Researcher: The target is heat shock protein HslJ from Hasllibacter halocynthiae: MRYLTLAVSMALAGCAATSEGETSLVGLWTVTEIGGAAPAGEEPAELGFAEDGALSGSTGCNRVLGTWVAEGGTLNIEQPGTTMRLCAPAAMEQERRFLDIVATVETWGVEDGVLVIAGPEGTIRAVR

The starting nanobody, numbered sequentially along its chain, is: QVQLVESGGGLVQAGGSLRLSCAASGRSISDMSAGWFRQAPGKEREFVAVVDWLDDSTDYAHSVKGRFTISRDNAKNTVYLQMNSLKPEDTAVYYCAVRERLGPIRFEIYWGQGTQVTVSS

Here is the predicted structure of the unmutated complex.
Amino acid sequence: MRYLTLAVSMALAGCAATSEGETSLVGLWTVTEIGGAAPAGEEPAELGFAEDGALSGSTGCNRVLGTWVAEGGTLNIEQPGTTMRLCAPAAMEQERRFLDIVATVETWGVEDGVLVIAGPEGTIRAVR
Amino acid sequence: QVQLVESGGGLVQAGGSLRLSCAASGRSISDMSAGWFRQAPGKEREFVAVVDWLDDSTDYAHSVKGRFTISRDNAKNTVYLQMNSLKPEDTAVYYCAVRERLGPIRFEIYWGQGTQVTVSS
């Protein structure tokens, strides 16, 4: 009698990657450029990436909430939502660009202390 | 769809008062933030006042704070701007706007056609 033994190979699943040392995404970033334009209005635009995966921020008009996941150089922002006040027209136009970029973001990186997030709708640059 | 019609504009002497009305139709605006904007000749449209959808909190442009009051009457589907202590620099076309939420990050903004306010010195 011959017994056929099936060896079960366990594939190692990688954990979700976090950002590396000085290139960490975590923290509060002050936005300096949205889709090629400097921020408008009197209120700063911001992005905050918490270690627990919480996203916070401001479009310069409304507050932003959501969650984020990063793996290597990839970034995904999930379930973004905002408050709904009316603001100056320039700030609301900026908000539309900001949210389009954030909702479709694909990549992130830090060069010379500048955070760059990018996707098909454009790029946001920020500093901390 | 929401349609907005402003009224109550006109000619007034400096120091005078006007009350603008913005009548909404097509749908209730009670769950929308509402605001007033203005555009003087040769200038960009600027923010004047807003009333928040959720808690009815208000905010004003610095140049009008203390002189203008935004309010609304949801039963009449109408937004108001009380303008007191008017100055020649308040001369502009005044626009009503409302902001409707369509999704977590999606909105629609509806604009009125505007009403002229002229403040003579």

Where does it sit?

Modeller: Along the target's loop from P80 to C87 and on neighbouring helical residues, including M92, E95 and L99. The binder's CDR3 supplies much of the contact, helped by CDR1, CDR2 and the framework. All structures here are computed models, and the binding outcomes are predictions drawn from them, not measurements.

Researcher: Is D59L with F107R a neutral change for binding?

Modeller: No, it's predicted to be very detrimental. In CDR2, D59 forms a salt bridge with target R85, while F107 in CDR3 rests against target M84. The mutant has no reliable pose. Losing the charge pair or putting charge beside methionine could each be responsible.

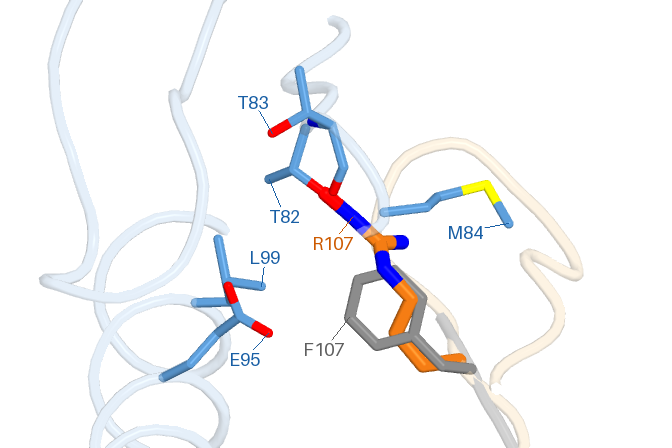
F107R near target M84, E95 and L99, with the old side chain gray, the new one orange and target residues blue. These views use one predicted model apiece and draw its polar contacts as dashes; a bond that most other predictions lack is treated as absent in the text.

Researcher: Does W53R strengthen the binder's hold?

Modeller: No, predicted binding stays roughly where it was. Both side chains at this CDR2 position lie against target M84, so arginine's hydrocarbon stem may substitute for the ring. The starting design remains the running best.

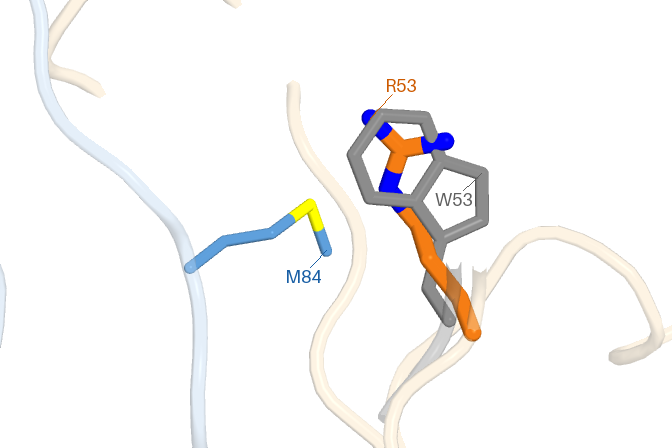
W53R beside target M84.

Researcher: R99N with R101M: good idea or bad?

Modeller: Bad; expected binding drops sharply. In CDR3, R99 touches target M84 and L86, hydrogen-bonds to the R85 backbone and pairs with E95. R101 bonds to the target's T82 backbone and touches M84. With both arginines gone, no dependable pose emerges.

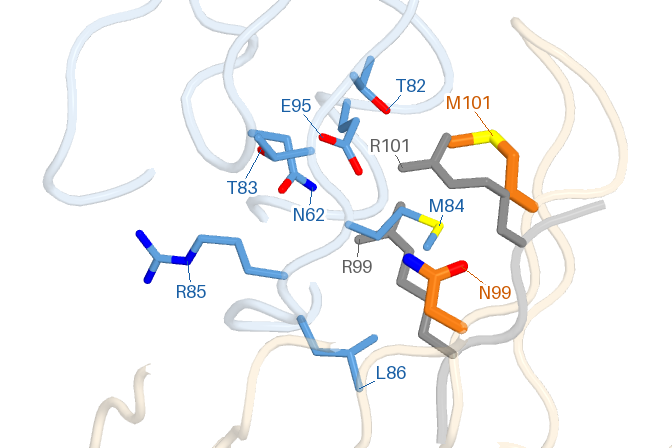
R99N and R101M near target T82, M84, R85 and E95.

Researcher: Is P104H neutral?

Modeller: No, it's modelled as detrimental. P104 in CDR3 shares a backbone hydrogen bond with target T82. Histidine only grazes P80 to T82, and the binder's R101 loses contact with M84. Proline's rigidity may help shape this loop.

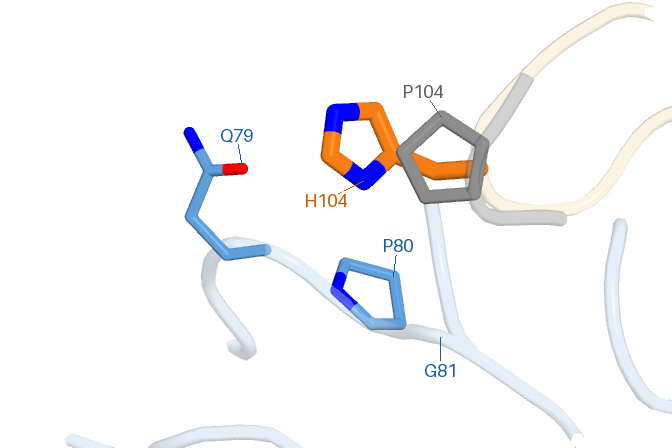
P104H beside target Q79, P80 and G81.

Researcher: Do S33D, V50L, E100P and I105Y together tighten binding?

Modeller: No, predicted binding gets much weaker. Beforehand, S33 in CDR1 bonds to the target's M84 backbone, V50 in CDR2 touches L86, and in CDR3 E100 brushes M84 while I105 covers P80, G81 and L99. The mutant can't be placed confidently, and no single swap can be blamed.

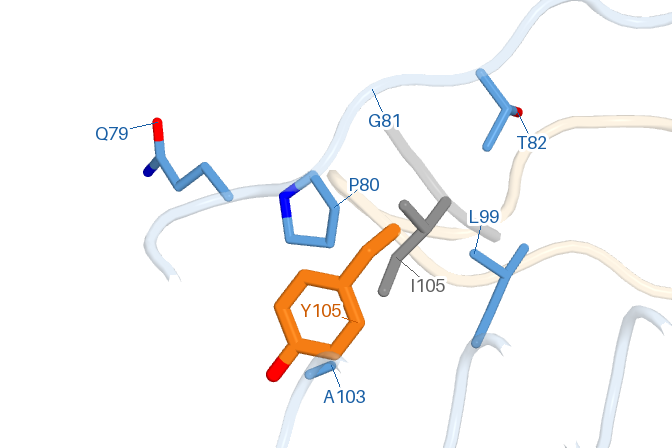
I105Y near target P80, G81 and L99.

Researcher: Is E100N with F107L a good idea?

Modeller: Neither good nor bad; computed binding holds steady, so neither swap is kept. Position 100 still skims target M84, and leucine takes over phenylalanine's contact with it. The binder's R101 trades M84 contact for another bond to T82, and I109 reaches L86.

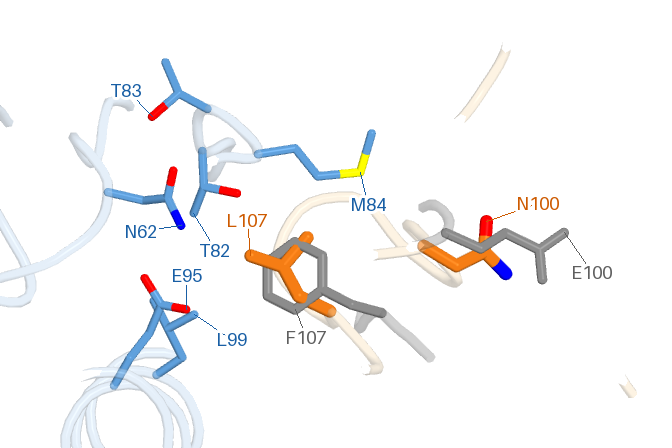
F107L and E100N near target T82, M84 and L99.

Researcher: Does S33G leave binding unchanged?

Modeller: No, it's predicted to hurt. The hydrogen bond to the target's M84 backbone disappears, and glycine hardly meets M84 or L86. Serine's hydroxyl probably helps anchor CDR1.

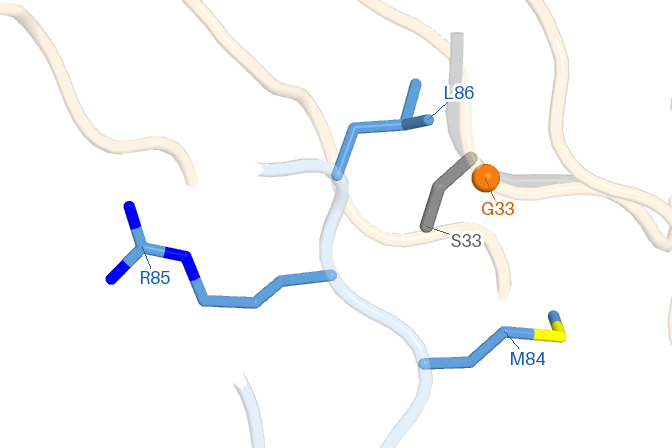
S33G beside target M84, R85 and L86.

Researcher: Does S33T with R99K strengthen the hold?

Modeller: Yes, predicted binding strengthens, making this mutant the running best. Threonine keeps the bond to target M84 and adds contact with L86, plausibly through its extra methyl. Lysine preserves arginine's contacts, including the E95 salt bridge, and framework R45 now meets target P89. This comparison can't divide the credit.

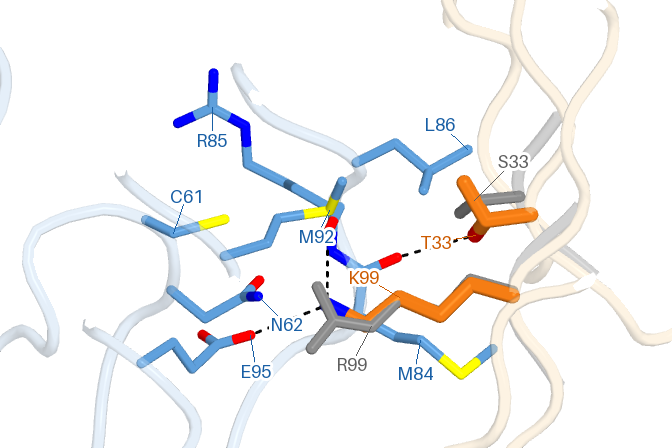
R99K and S33T near target M84, R85, L86 and E95.

Researcher: On that background, is F107L alone good or bad?

Modeller: Good; expected affinity rises, and it joins the running best. Leucine touches target L99 as well as M84, perhaps fitting between them better than a flat ring. The binder's R101 gains a bond to T82, P104 exchanges its T82 bond for contact with P80, and I105 trades L99 for T82. The earlier tie may reflect E100N or the different background.

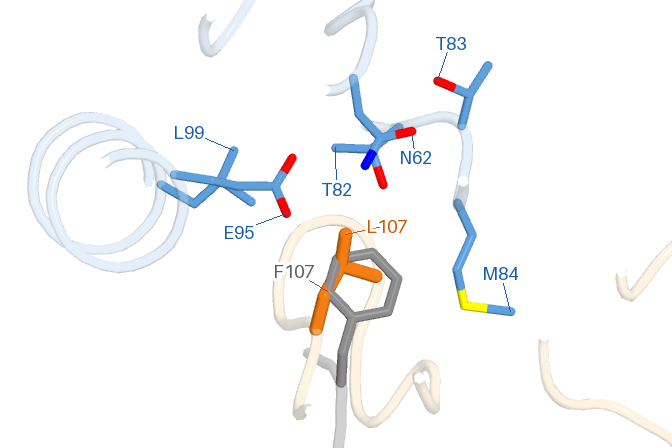
F107L near target T82, M84 and L99.

Researcher: Are R101T, I105L, L107H and I109L neutral together?

Modeller: No, they're predicted to be highly detrimental. T101 loses both bonds to target T82. H107 bonds to T82 and E95 but gives up the nonpolar contacts with M84 and L99. L105 still meets P80 and L109 still meets M92, while framework W111 leaves P89 and M92. The new polar bonds apparently can't offset the combined losses.

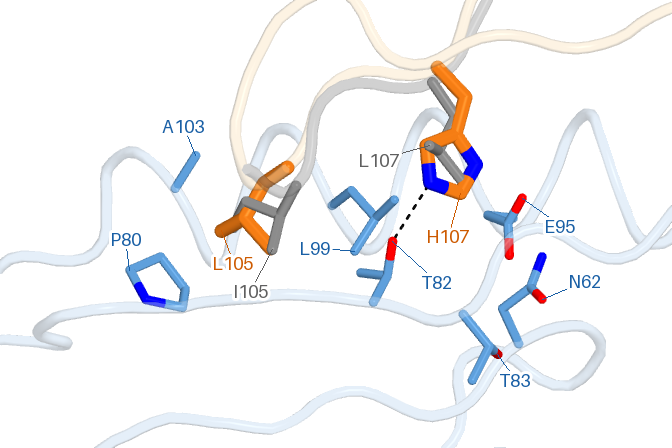
I105L and L107H near target P80, T82, E95 and L99.

Researcher: Does L54F improve the grip?

Modeller: No, modelled binding stays about level, and it isn't kept. Neither residue at this CDR2 position makes lasting contact with the target.

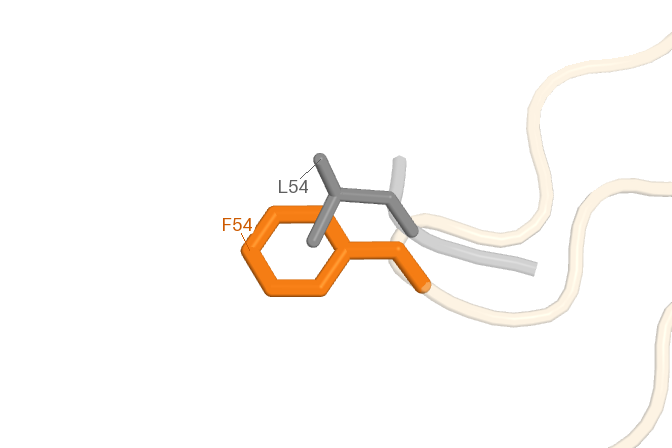
L54F, with no target residue close enough to draw.

Researcher: D31L with K99N: good or bad?

Modeller: Bad; predicted binding falls steeply. Position 31 in CDR1 only brushes target M84 either way. N99 keeps the R85 backbone bond and L86 contact but loses M84 and the E95 salt bridge. The binder's I109 gains L86, while P104 loses P80 and W111 loses M92. I suspect the short, uncharged asparagine, though it isn't isolated.

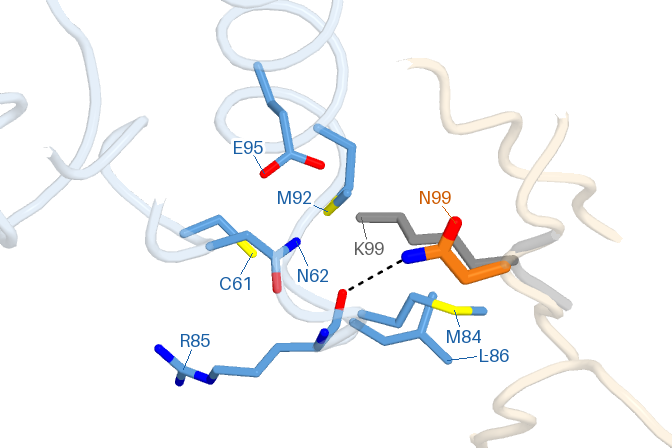
K99N near target M84, R85, L86 and E95.

Researcher: Is T33I with R101S a neutral change?

Modeller: No, the prediction is far worse, with no trustworthy pose. Isoleucine lacks a hydroxyl for the target's M84 backbone, and serine has little of arginine's reach toward T82. Either could matter.

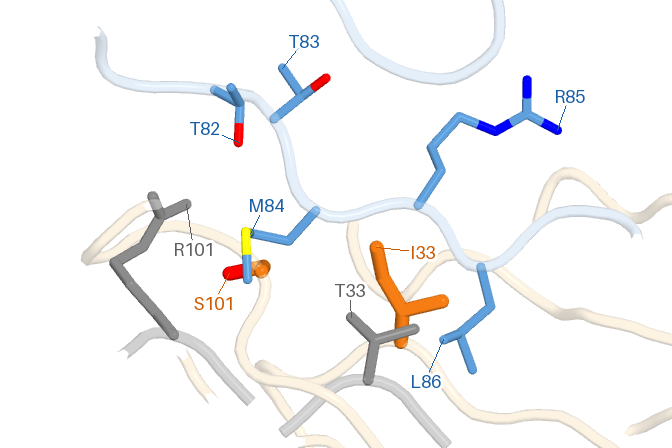
T33I and R101S near target T82, M84 and L86.

Researcher: Does T33R strengthen binding?

Modeller: No, it's expected to weaken greatly. Arginine keeps the bond to target M84 and lies against M84, R85 and L86. The binder's I105 regains L99, but K99 loses M84 and P104 loses P80. Perhaps a large cation crowds K99 or is repelled by target R85.

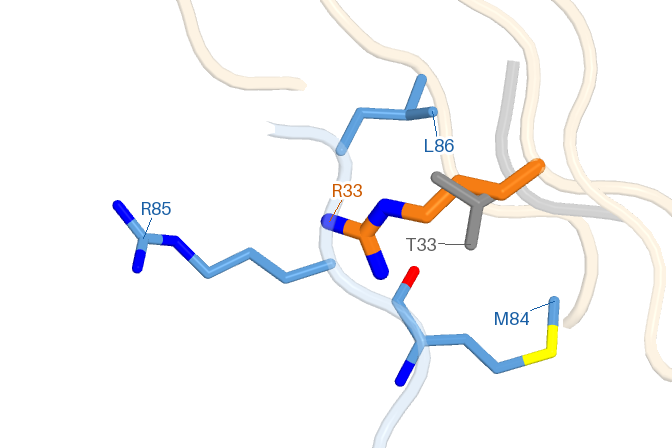
T33R beside target M84, R85 and L86.

Researcher: Is going back with K99R a good idea?

Modeller: No, computed binding drops. Arginine keeps lysine's contacts and adds target M92. The binder's P104 regains its T82 bond and I105 regains L99, while P104 loses P80 and L107 loses L99. Lysine is favored here, though the contacts don't clearly say why.

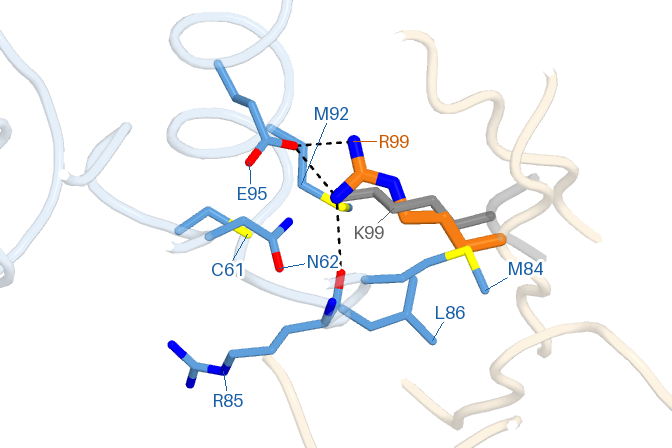
K99R near target M84, L86, M92 and E95.

Researcher: Is R101S neutral by itself?

Modeller: No, it's predicted to be severely detrimental. Both bonds to target T82 vanish and serine scarcely reaches M84, although the binder's I105 regains L99. Arginine's long, hydrogen-bonding side chain seems important, consistent with the threonine and methionine mutants.

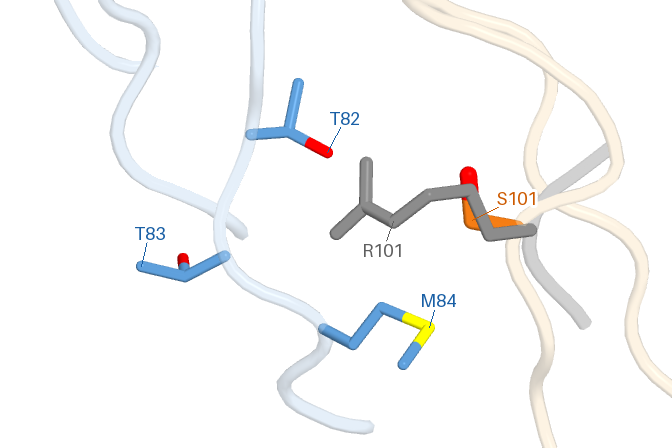
R101S near target T82, T83 and M84.

Researcher: Do A34L, L54F, T58K and I109V strengthen the hold?

Modeller: Yes, predicted binding strengthens, and all four enter the running best. Position 34 in CDR1 still just grazes target L86, positions 54 and 58 in CDR2 make no stable contact, and V109 in CDR3 touches M92 as isoleucine did. The contacts don't explain the gain, and no swap earns individual credit.

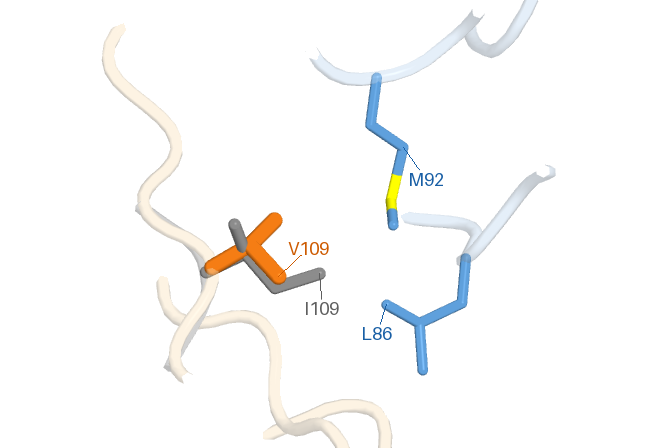
I109V near target L86 and M92.

Researcher: Which design is best overall?

Modeller: That mutant, carrying S33T, A34L, L54F, T58K, R99K, F107L and I109V. It has a confidently modelled interface and is predicted to bind far better than the start: QVQLVESGGGLVQAGGSLRLSCAASGRSISDMTLGWFRQAPGKEREFVAVVDWFDDSKDYAHSVKGRFTISRDNAKNTVYLQMNSLKPEDTAVYYCAVKERLGPIRLEVYWGQGTQVTVSS

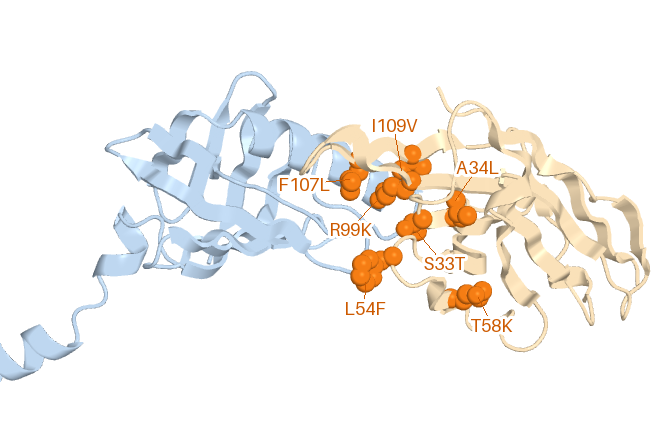
The final complex, with the target pale blue, the binder pale orange and side chains that differ from the start as orange spheres.

Researcher: What does this target want from a binder?

Modeller: The predictions favor hydrogen bonds to its exposed loop backbone, surrounded by nonpolar contact. On the binder, that means a small hydroxyl-bearing residue at 33 for target M84, with threonine also reaching L86; lysine at 99 for the R85 backbone and E95; and arginine at 101 for T82. Leucine suits 107, between target M84 and L99, and proline is preferred to histidine at 104.

The binder's F37, V50, W53, I105, V109 and W111 complete the nonpolar cover, with arginine tolerated at 53. The predictions argue against glycine or arginine at 33 and against shortening 101. Removing the charge at 99 or making 107 polar also looks unfavorable, though those swaps appear only alongside others.